# Mutating a nanobody against a helix-and-strand site

A surface that mixes nonpolar side chains, charges and backbone groups poses a chemical problem: a binder must cover the greasy parts without leaving polar atoms buried and unpaired. The site here, spread over helices, loops and strands, belonged to a large polyvalent protein associated domain-containing protein from Eubacteriales, and the sequence may represent just one domain. The binder was a 116-residue nanobody. All structures and binding outcomes were computed, and none was measured.

Target sequence: MSDIEEILAALTPKWFDRATVYTGSEGEFRYRFRREKETVSAAVYTRLCYEKAEDVEEREFPRDEQGVESLRQWVAERYQSFLSSNKG

Starting nanobody: QVQLQESGGGLVQAGGSLRLSCAASGNISNLIFMGWYRQAPGKEREFVAGILRRMLLFADSVKGRFTISRDNAKNTVYLQMNSLKPEDTAVYYCAAEDQYTKIEYWGQGTQVTVSS

A model of the two together, with the target as the first chain:
């Protein structure tokens, strides 16, 4: 099981109480979460940092169990798409 | 059971740096999260920084000034605190979470005092 799979499995609405911004990567696949009062934004990108990347895809989810499940599914789907695009 | 031992606290002038360490021992193979909280006198304990596997987490108040790393061989997490401000004065606590039981473990705390 890759680190990103274990990380995604750990995410719950309560888990996001810890911080406002969360950043991580799996190889060149990069991701960032930003917790707001009632939502969580998820961004995925490659190369560079979030502020400078030109390929950022970003989506906002409700900060509840269904929203966090959708966030997990969306990030997992983007990761699989990234892997398919980068297989040599 | 998991034991957490903090070290590295002390007195430092504003603008200075300190490095905190948190060594974990005991049944540590299932820890998924390790990190730091702090509590200033008269205030609620607040999150500072942490590591979930390789995902890094920082409170807004310390982002850009603090960094966090882990030495897996020593089962130790380090909090590097740079550009310290008097507002960073607090007792700093190490915390960890077991992936399966969800039990939270806490250290006894180490004092950080930043003078102007």
């Amino acid at each position: 099981m890759s680190d990103i799979e274990e990380i995604l499995a750990a995410l719950t609405p309560k888990w996001f109480d810890r911080a406002t911004v969360y950043t991580g990567s799996e190889g060149e696949f990069r991701y960032r979460f930003r917790r707001e009062k009632e939502t969580v934004s998820a961004a995925v990108y490659t190369r560079l940092c979030y502020e400078k990347a030109e390929d950022v895809e970003e989506r906002e989810f409700p900060r509840d169990e269904q929203g966090v499940e959708s966030l997990r599914q969306w990030v997992a789907e983007r990761y699989q798409s990234f892997l398919s695009s980068n297989k040599g | 059971q998991v034991q957490l031992q903090e070290s590295g606290g002390g007195l430092v002038q504003a603008g200075g740096s300190l490095r905190l360490s948190c060594a974990a021992s005991g049944n540590i193979s299932n820890l998924i999260f390790m990190g730091w909280y702090r509590q200033a006198p008269g205030k609620e304990r607040e999150f500072v920084a942490g590591i979930l596997r390789r995902m890094l987490l920082f409170a807004d108040s310390v982002k850009g000034r603090f960094t966090i790393s882990r030495d897996n061989a020593k089962n130790t997490v380090y909090l590097q605190m740079n550009s310290l401000k008097p507002e960073d004065t607090a007792v700093y606590y190490c915390a960890a979470e077991d992936q399966y039981t969800k039990i939270e473990y806490w250290g006894q705390g180490t004092q950080v005092t930043v003078s102007s």

Numbering runs sequentially along each chain, with no antibody scheme. Initially, the nanobody's CDR2 loop made most of the contacts, reaching target Ile7, Trp15 and Tyr22 among others. Each trial mutated the incumbent, the best design so far, and was compared with it.

## Trial 1: L57F

L57F, in CDR2, raised predicted affinity greatly and was carried forward. Leucine had rested against target Trp15, Arg18 and Tyr22; phenylalanine kept these and added Ala19, although binder Asp60 left target Thr20. The broad ring probably covered this partly aromatic patch more fully.

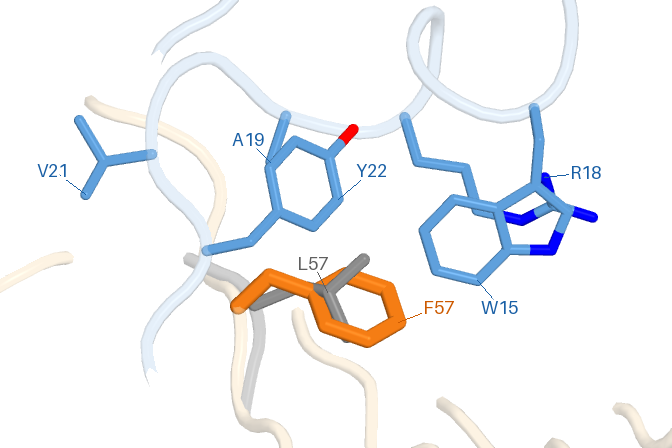
L57F beside target Trp15, Arg18, Ala19 and Tyr22, with the old side chain gray, the new one orange and target residues blue. Each close-up shows one of several predicted models, with close polar atoms joined by dashes; the discussion ignores those that don't recur across predictions.

## Trial 2: R54W and F57Y

Together, R54W and F57Y in CDR2 were predicted to be very harmful, and the incumbent stayed. Tryptophan replaced a salt bridge to target Asp3 with a hydrogen bond and side-chain contact. Tyrosine kept phenylalanine's neighbors and hydrogen-bonded to target Arg18. Losing a charge or accommodating a hydroxyl could have been costly, but the two were not separated.

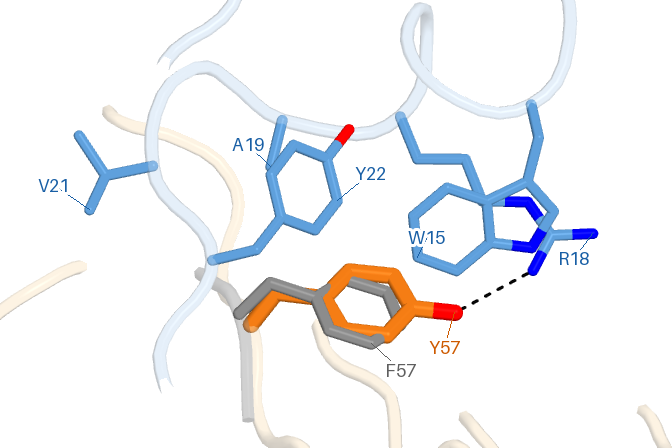
F57Y with target Trp15, Arg18, Ala19 and Tyr22.

## Trial 3: F57L and K102G

Predicted affinity rose with F57L and K102G, and both entered the incumbent. The restored leucine touched target Trp15, Ala19 and Tyr22 but not Arg18. Elsewhere, binder Ile32 and Leu52 gained target Ala10, Phe33 of the binder reached Trp15, and Arg54 lost its salt bridge to Asp3.

This design differed from the start only by K102G, so its advantage over the start belonged to that CDR3 mutation. Neither lysine nor glycine touched the target steadily, suggesting an indirect effect, perhaps through loop shape or charge.

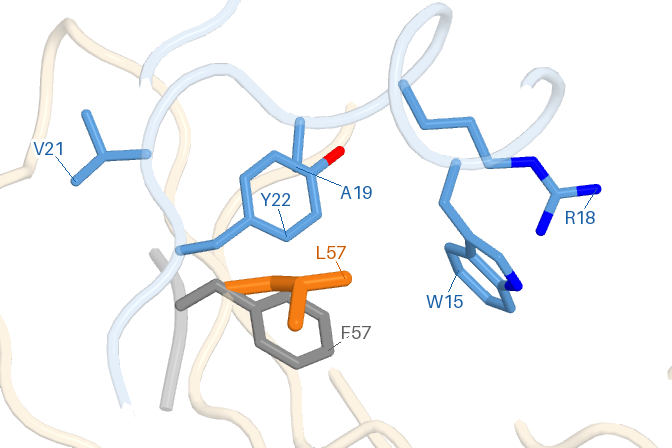
F57L with target Trp15, Arg18, Ala19 and Tyr22.

## Trial 4: F58V

F58V sent predicted affinity sharply down and was discarded. In CDR2, Phe58 had formed backbone hydrogen bonds with target Thr20 and Val21, whereas valine kept only the Val21 pairing. Side chains influence how a backbone lies, so the smaller, branched residue may have seated this segment less well.

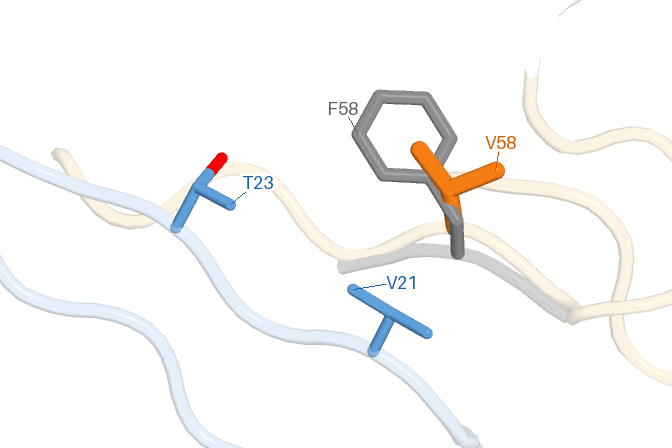
F58V with target Val21 and Thr23.

## Trial 5: L57M

L57M was predicted to be strongly harmful, so leucine remained. Methionine met the same target residues, Trp15, Ala19 and Tyr22, but binder Ile32 and Leu52 left target Ala10, and binder Phe33 moved from Trp15 to Arg18. A flexible, unbranched chain may have positioned the surrounding loops less well.

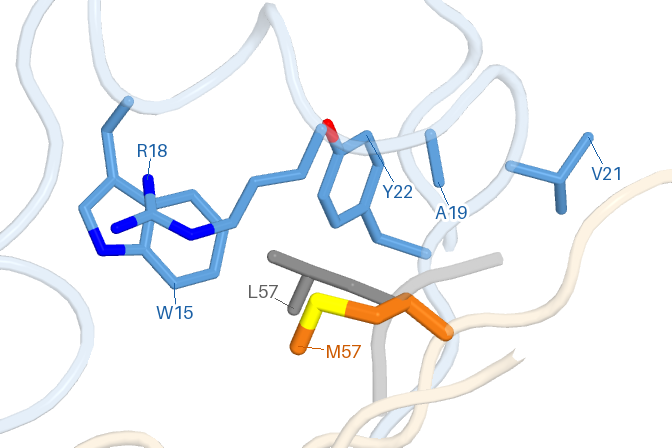
L57M with target Trp15, Arg18, Ala19 and Tyr22.

## Trial 6: F33G, L57I and F58E

Combining F33G in CDR1 with L57I and F58E caused a large fall in predicted affinity, and none was kept. Glycine gave up target Trp15, isoleucine lost Ala19, and glutamate merely grazed Ala19 where phenylalanine had paired with the backbone of Thr20 and Val21. The pose shifted, and no single mutation could be blamed.

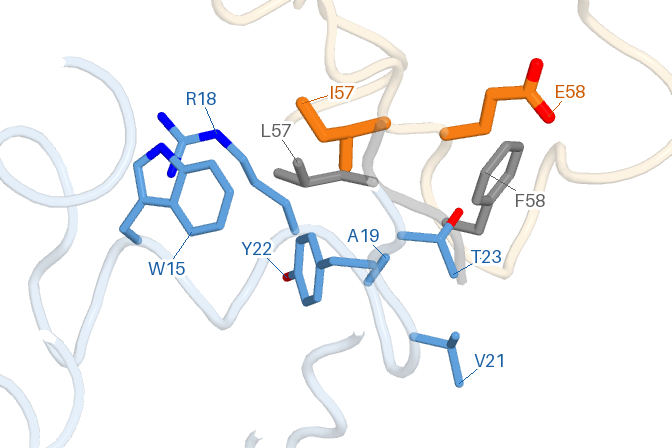
L57I and F58E with target Trp15, Ala19, Val21 and Tyr22.

## Trial 7: L57I

On its own, L57I was predicted to be very harmful and was rejected. Isoleucine retained target Tyr22 but lost Trp15 and Ala19, and new polar contacts elsewhere did not compensate. It is leucine's isomer, branched nearer the backbone, so shape probably mattered more here than nonpolar character alone.

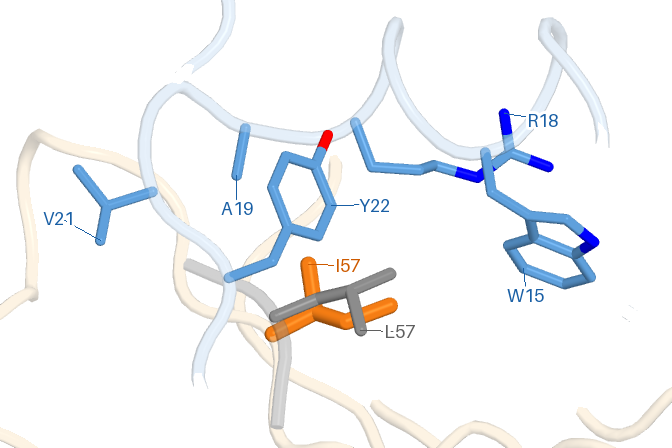
L57I with target Trp15, Ala19 and Tyr22.

## Trial 8: L52I, L57M and E104L

Predicted affinity dropped steeply with L52I, L57M and E104L, leaving the incumbent in place. CDR2's Leu52 had lain against target Ala10, Leu11 and Trp15, while isoleucine only brushed Arg18. Met57 lost Trp15, and leucine at CDR3 position 104 removed a salt bridge to Arg18. Since L57M had already fared badly alone, the cost of the other two remained uncertain.

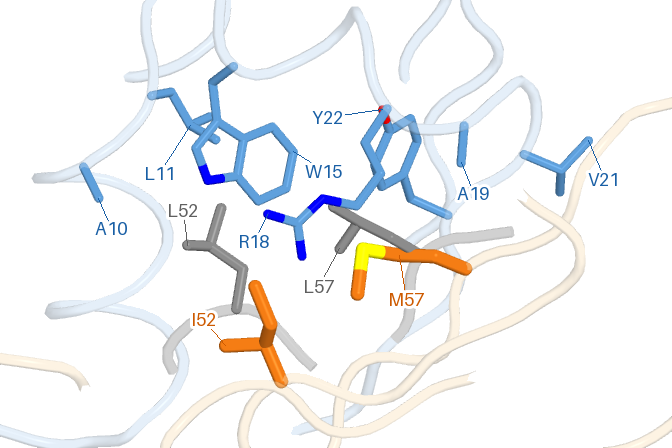
L57M and L52I with target Ala10, Leu11, Trp15, Ala19 and Tyr22.

## Trial 9: M55I

M55I, in CDR2, was predicted to be helpful and joined the incumbent. Methionine had touched target Ile7, Leu11 and Tyr31; isoleucine exchanged Leu11 for Tyr22. Binder Arg53 also gained a hydrogen bond to the backbone of target Glu6. A compact, less flexible side chain may have suited this nonpolar space between helix and strands.

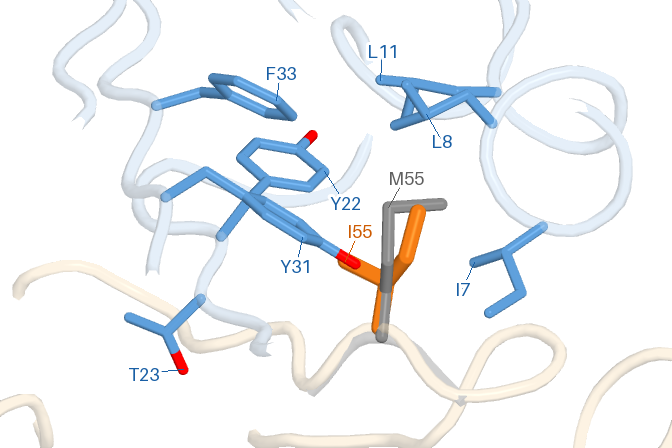
M55I with target Ile7, Leu11, Tyr22 and Tyr31.

## Trial 10: R54F and F58Q

R54F with F58Q lowered predicted affinity drastically, and neither was retained. Arg54 had touched target Ile7 and formed a salt bridge with Glu26, while Phe58 had paired with the backbone of Thr20 and Val21. The nanobody now adopted a different pose, with Phe54 skimming target Glu6 and Gln58 skimming Thr23 and Gly24. Either mutation might have unsettled it.

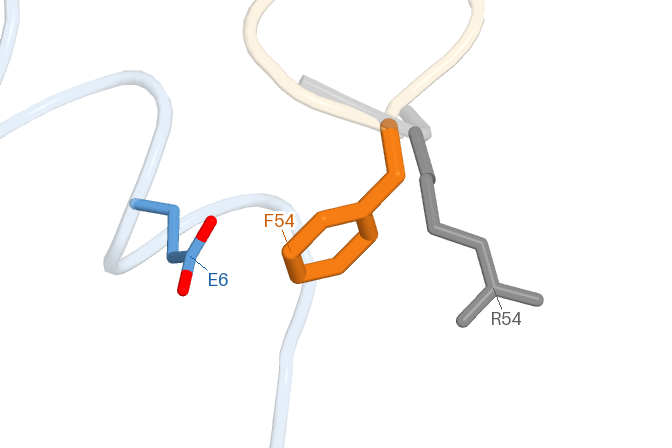
R54F with target Glu6, the old binder laid onto the new pose.

## Trial 11: R53N, R54K and L57F

The CDR2 trio R53N, R54K and L57F was predicted to be helpful and became the incumbent. Asn53 hydrogen-bonded to the backbone of target Ile7, where arginine had used that of Glu6. Lys54 preserved the Ile7 contact and Glu26 salt bridge, and Phe57 added Arg18 to leucine's partners. Binder Ile55 moved from target Ile7 to Leu8, and Asp60 gained a hydrogen bond to Thr20 as Phe58 lost its own.

The first trial made Phe57 a plausible contributor, but here the credit belonged to the set.

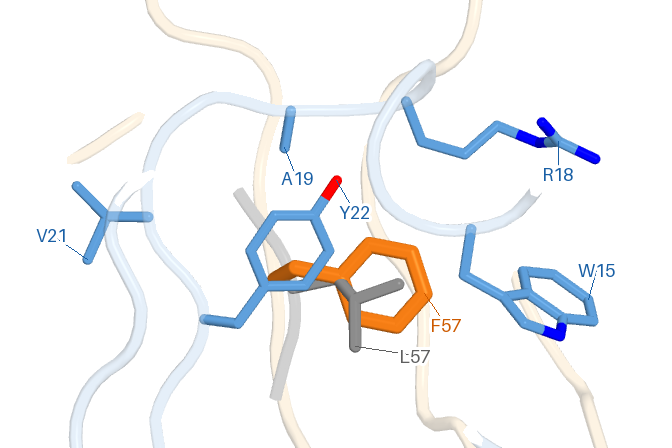
L57F with target Trp15, Arg18, Ala19 and Tyr22.

## Trial 12: N53S, K54R and I55L

A large fall in predicted affinity followed N53S, K54R and I55L, and the incumbent stood. Serine hydrogen-bonded to target Glu6 in place of the Ile7 backbone. Arginine kept Glu26 and added Asp3 and the Ser25 backbone, but left Ile7. Leu55 abandoned target Leu8 and Leu11 for Thr23, Tyr31 and Phe33, keeping Tyr22. The added polar bonds perhaps could not repay the lost nonpolar contact on the helix side.

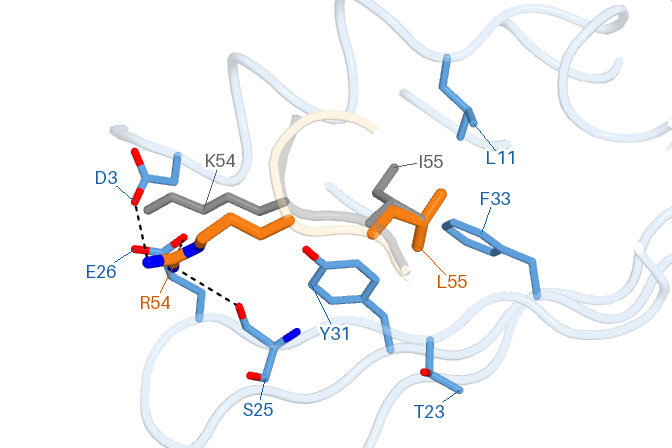
I55L and K54R with target Asp3, Leu11, Glu26, Tyr31 and Phe33.

## Trial 13: I32K, I55S and L56P

I32K, I55S and L56P were together predicted to be severely harmful and were dropped. No reliable pose emerged, so new contacts could not be read. Previously, CDR1's Ile32 had touched target Ala10, Ile55 had met Leu8, Leu11 and Tyr22, and Leu56 had paired with the Thr23 backbone. The mutations put polar groups at nonpolar contacts and removed a backbone hydrogen-bond donor, any of which could have mattered.

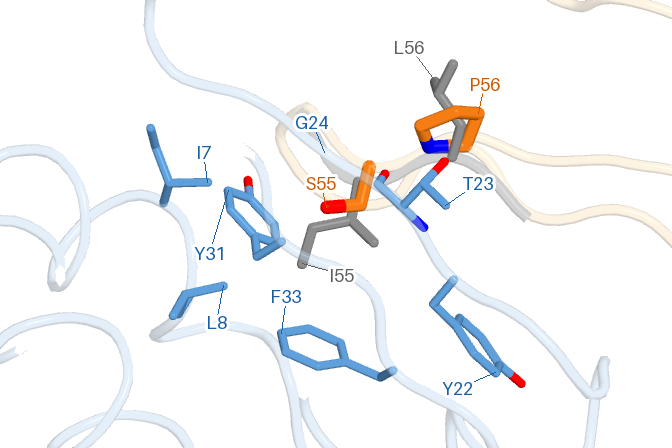
I55S and L56P with target Leu8, Tyr22 and Thr23, the variant laid onto the earlier design's pose.

## Trial 14: F33V

Predicted affinity fell with F33V, which was not kept. Valine still touched target Trp15, as phenylalanine had, but binder Phe57 lost Trp15 and Ile55 lost target Leu8. The cost may therefore have come from a disturbance of neighboring contacts.

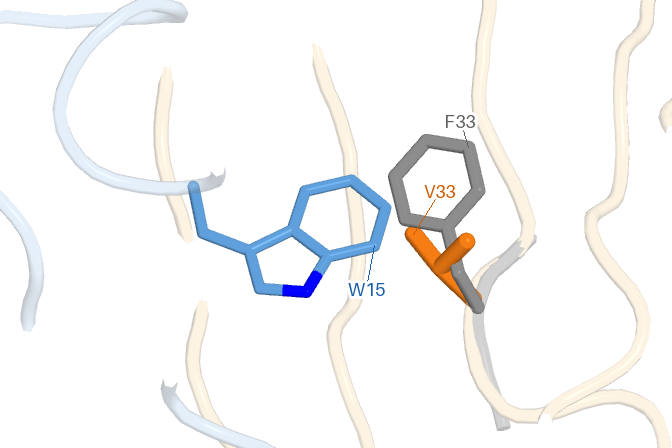
F33V with target Trp15.

## Trial 15: L56Q

L56Q was predicted to be harmless, though with no clear gain the incumbent remained. Glutamine kept leucine's backbone hydrogen bond with target Thr23, and binder Ile55 added Tyr31. Because this CDR2 position interacted through its main chain, it probably had room for a polar side chain.

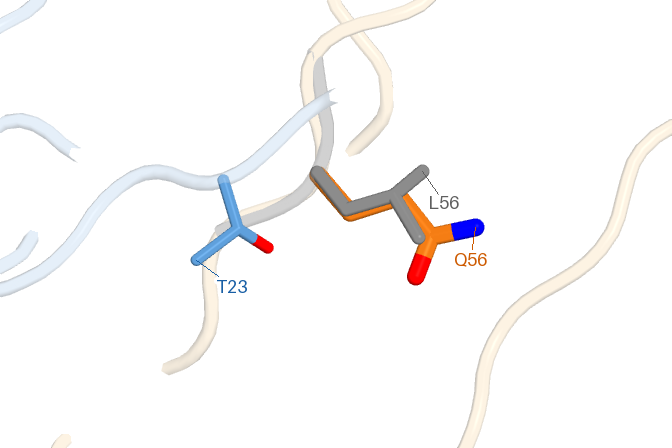
L56Q with target Thr23.

## Trial 16: F33P

F33P left predicted affinity about level and was not adopted. Proline maintained the contact with target Trp15. Binder Gln99 took over target Ala10 from Ile32, while Asn53 and Asp60 lost their hydrogen bonds to Ile7 and Thr20. An aromatic ring thus seemed dispensable here, though the contacts did not explain why proline fared better than valine.

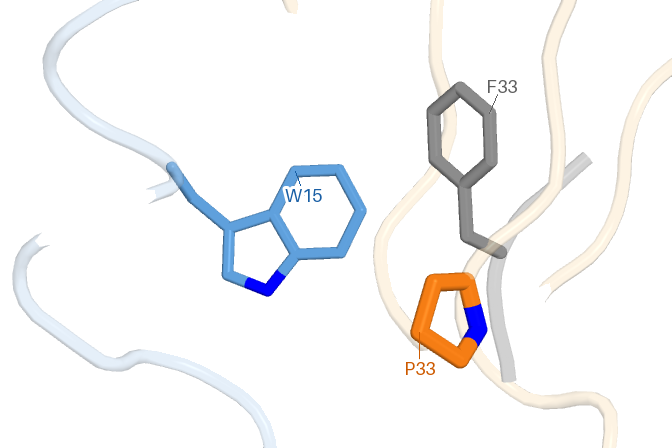
F33P with target Trp15.

## Trial 17: I32Y, I55S and F57V

With I32Y, I55S and F57V, predicted affinity plunged, and the incumbent was unchanged. The complex could not be modelled with confidence. Tyrosine added bulk where isoleucine had met target Ala10, serine replaced the nonpolar partner of Leu8, Leu11 and Tyr22, and valine shrank the side chain against Trp15, Arg18, Ala19 and Tyr22. I55S had appeared in trial 13 too, which made it suspect without isolating it.

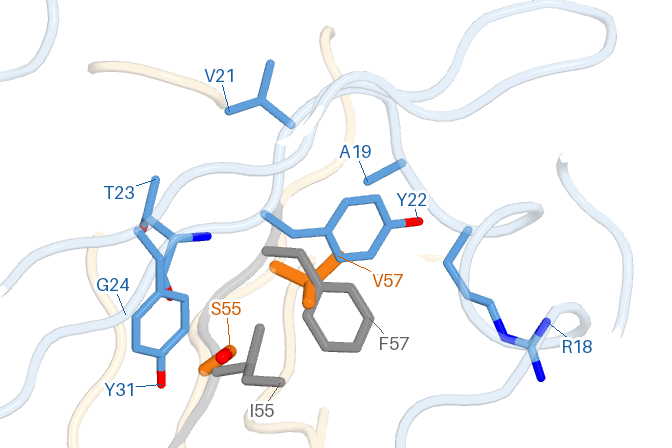
I55S and F57V with target Arg18, Ala19 and Tyr22, the variant laid onto the earlier design's pose.

## Trial 18: K54W

K54W was predicted to be harmful, so lysine stayed. Tryptophan still touched target Ile7 but could not form the salt bridge with Glu26, and binder Ile55 lost target Leu8. Lysine and arginine both offer a hydrocarbon stem with a positive tip, which probably suited this mixed spot better than a neutral ring.

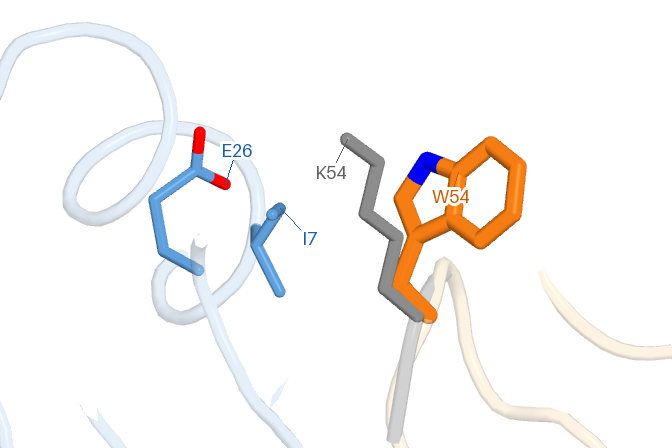
K54W with target Ile7 and Glu26.

## Trial 19: L56P

L56P alone brought a very large fall in predicted affinity and was rejected. No dependable pose was found. Leucine and glutamine had both paired with the backbone of target Thr23, but proline lacks an amide hydrogen and restricts backbone angles, so it probably broke that pairing. This mutation could by itself have accounted for trial 13.

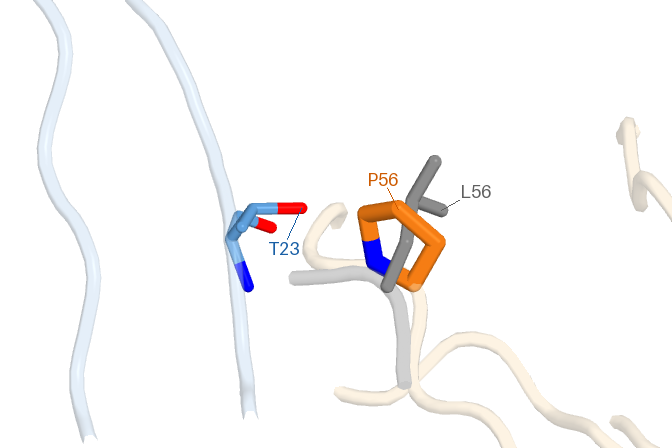
L56P with target Thr23, the variant laid onto the earlier design's pose.

## The overall best design

The design from trial 11 finished best, carrying R53N, R54K, M55I, L57F and K102G. Its interface was modelled with confidence, and its predicted affinity was far above that of the start.

Final nanobody: QVQLQESGGGLVQAGGSLRLSCAASGNISNLIFMGWYRQAPGKEREFVAGILNKILFFADSVKGRFTISRDNAKNTVYLQMNSLKPEDTAVYYCAAEDQYTGIEYWGQGTQVTVSS

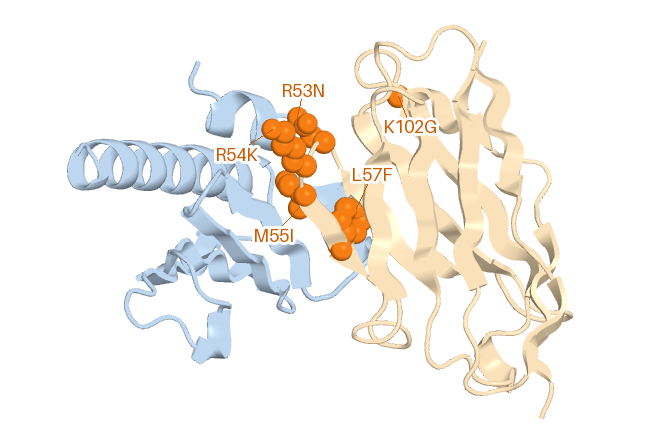
The whole final complex, with the target pale blue, the binder pale orange and side chains that differ from the start as orange spheres.

## What this target wants from a binder

The predictions favored an interface carried by CDR2, with closely fitted nonpolar side chains. These were phenylalanine or leucine at 57 against target Trp15, Ala19 and Tyr22, and isoleucine at 55 against Leu8, Leu11 and Tyr22. Leu52 covered target Ala10, Leu11 and Trp15, though it was never varied alone. In CDR1, phenylalanine or proline served at 33 beside Trp15.

Among polar contacts, they favored a positive residue at 54 facing target Glu26 and a backbone at 56 able to pair with Thr23, where leucine and glutamine both served. Asn53, bonded to the target's Ile7 backbone, was favored only as part of a set. Keeping Phe58 was preferred, as was glycine over lysine at 102, outside the steady contacts.

The predictions argued against methionine or isoleucine at 57, valine at 33 or 58, tryptophan at 54 and proline at 56. Serine at 55 was disfavored only in combinations. Added hydrogen bonds and salt bridges did not rescue designs that had lost their nonpolar fit.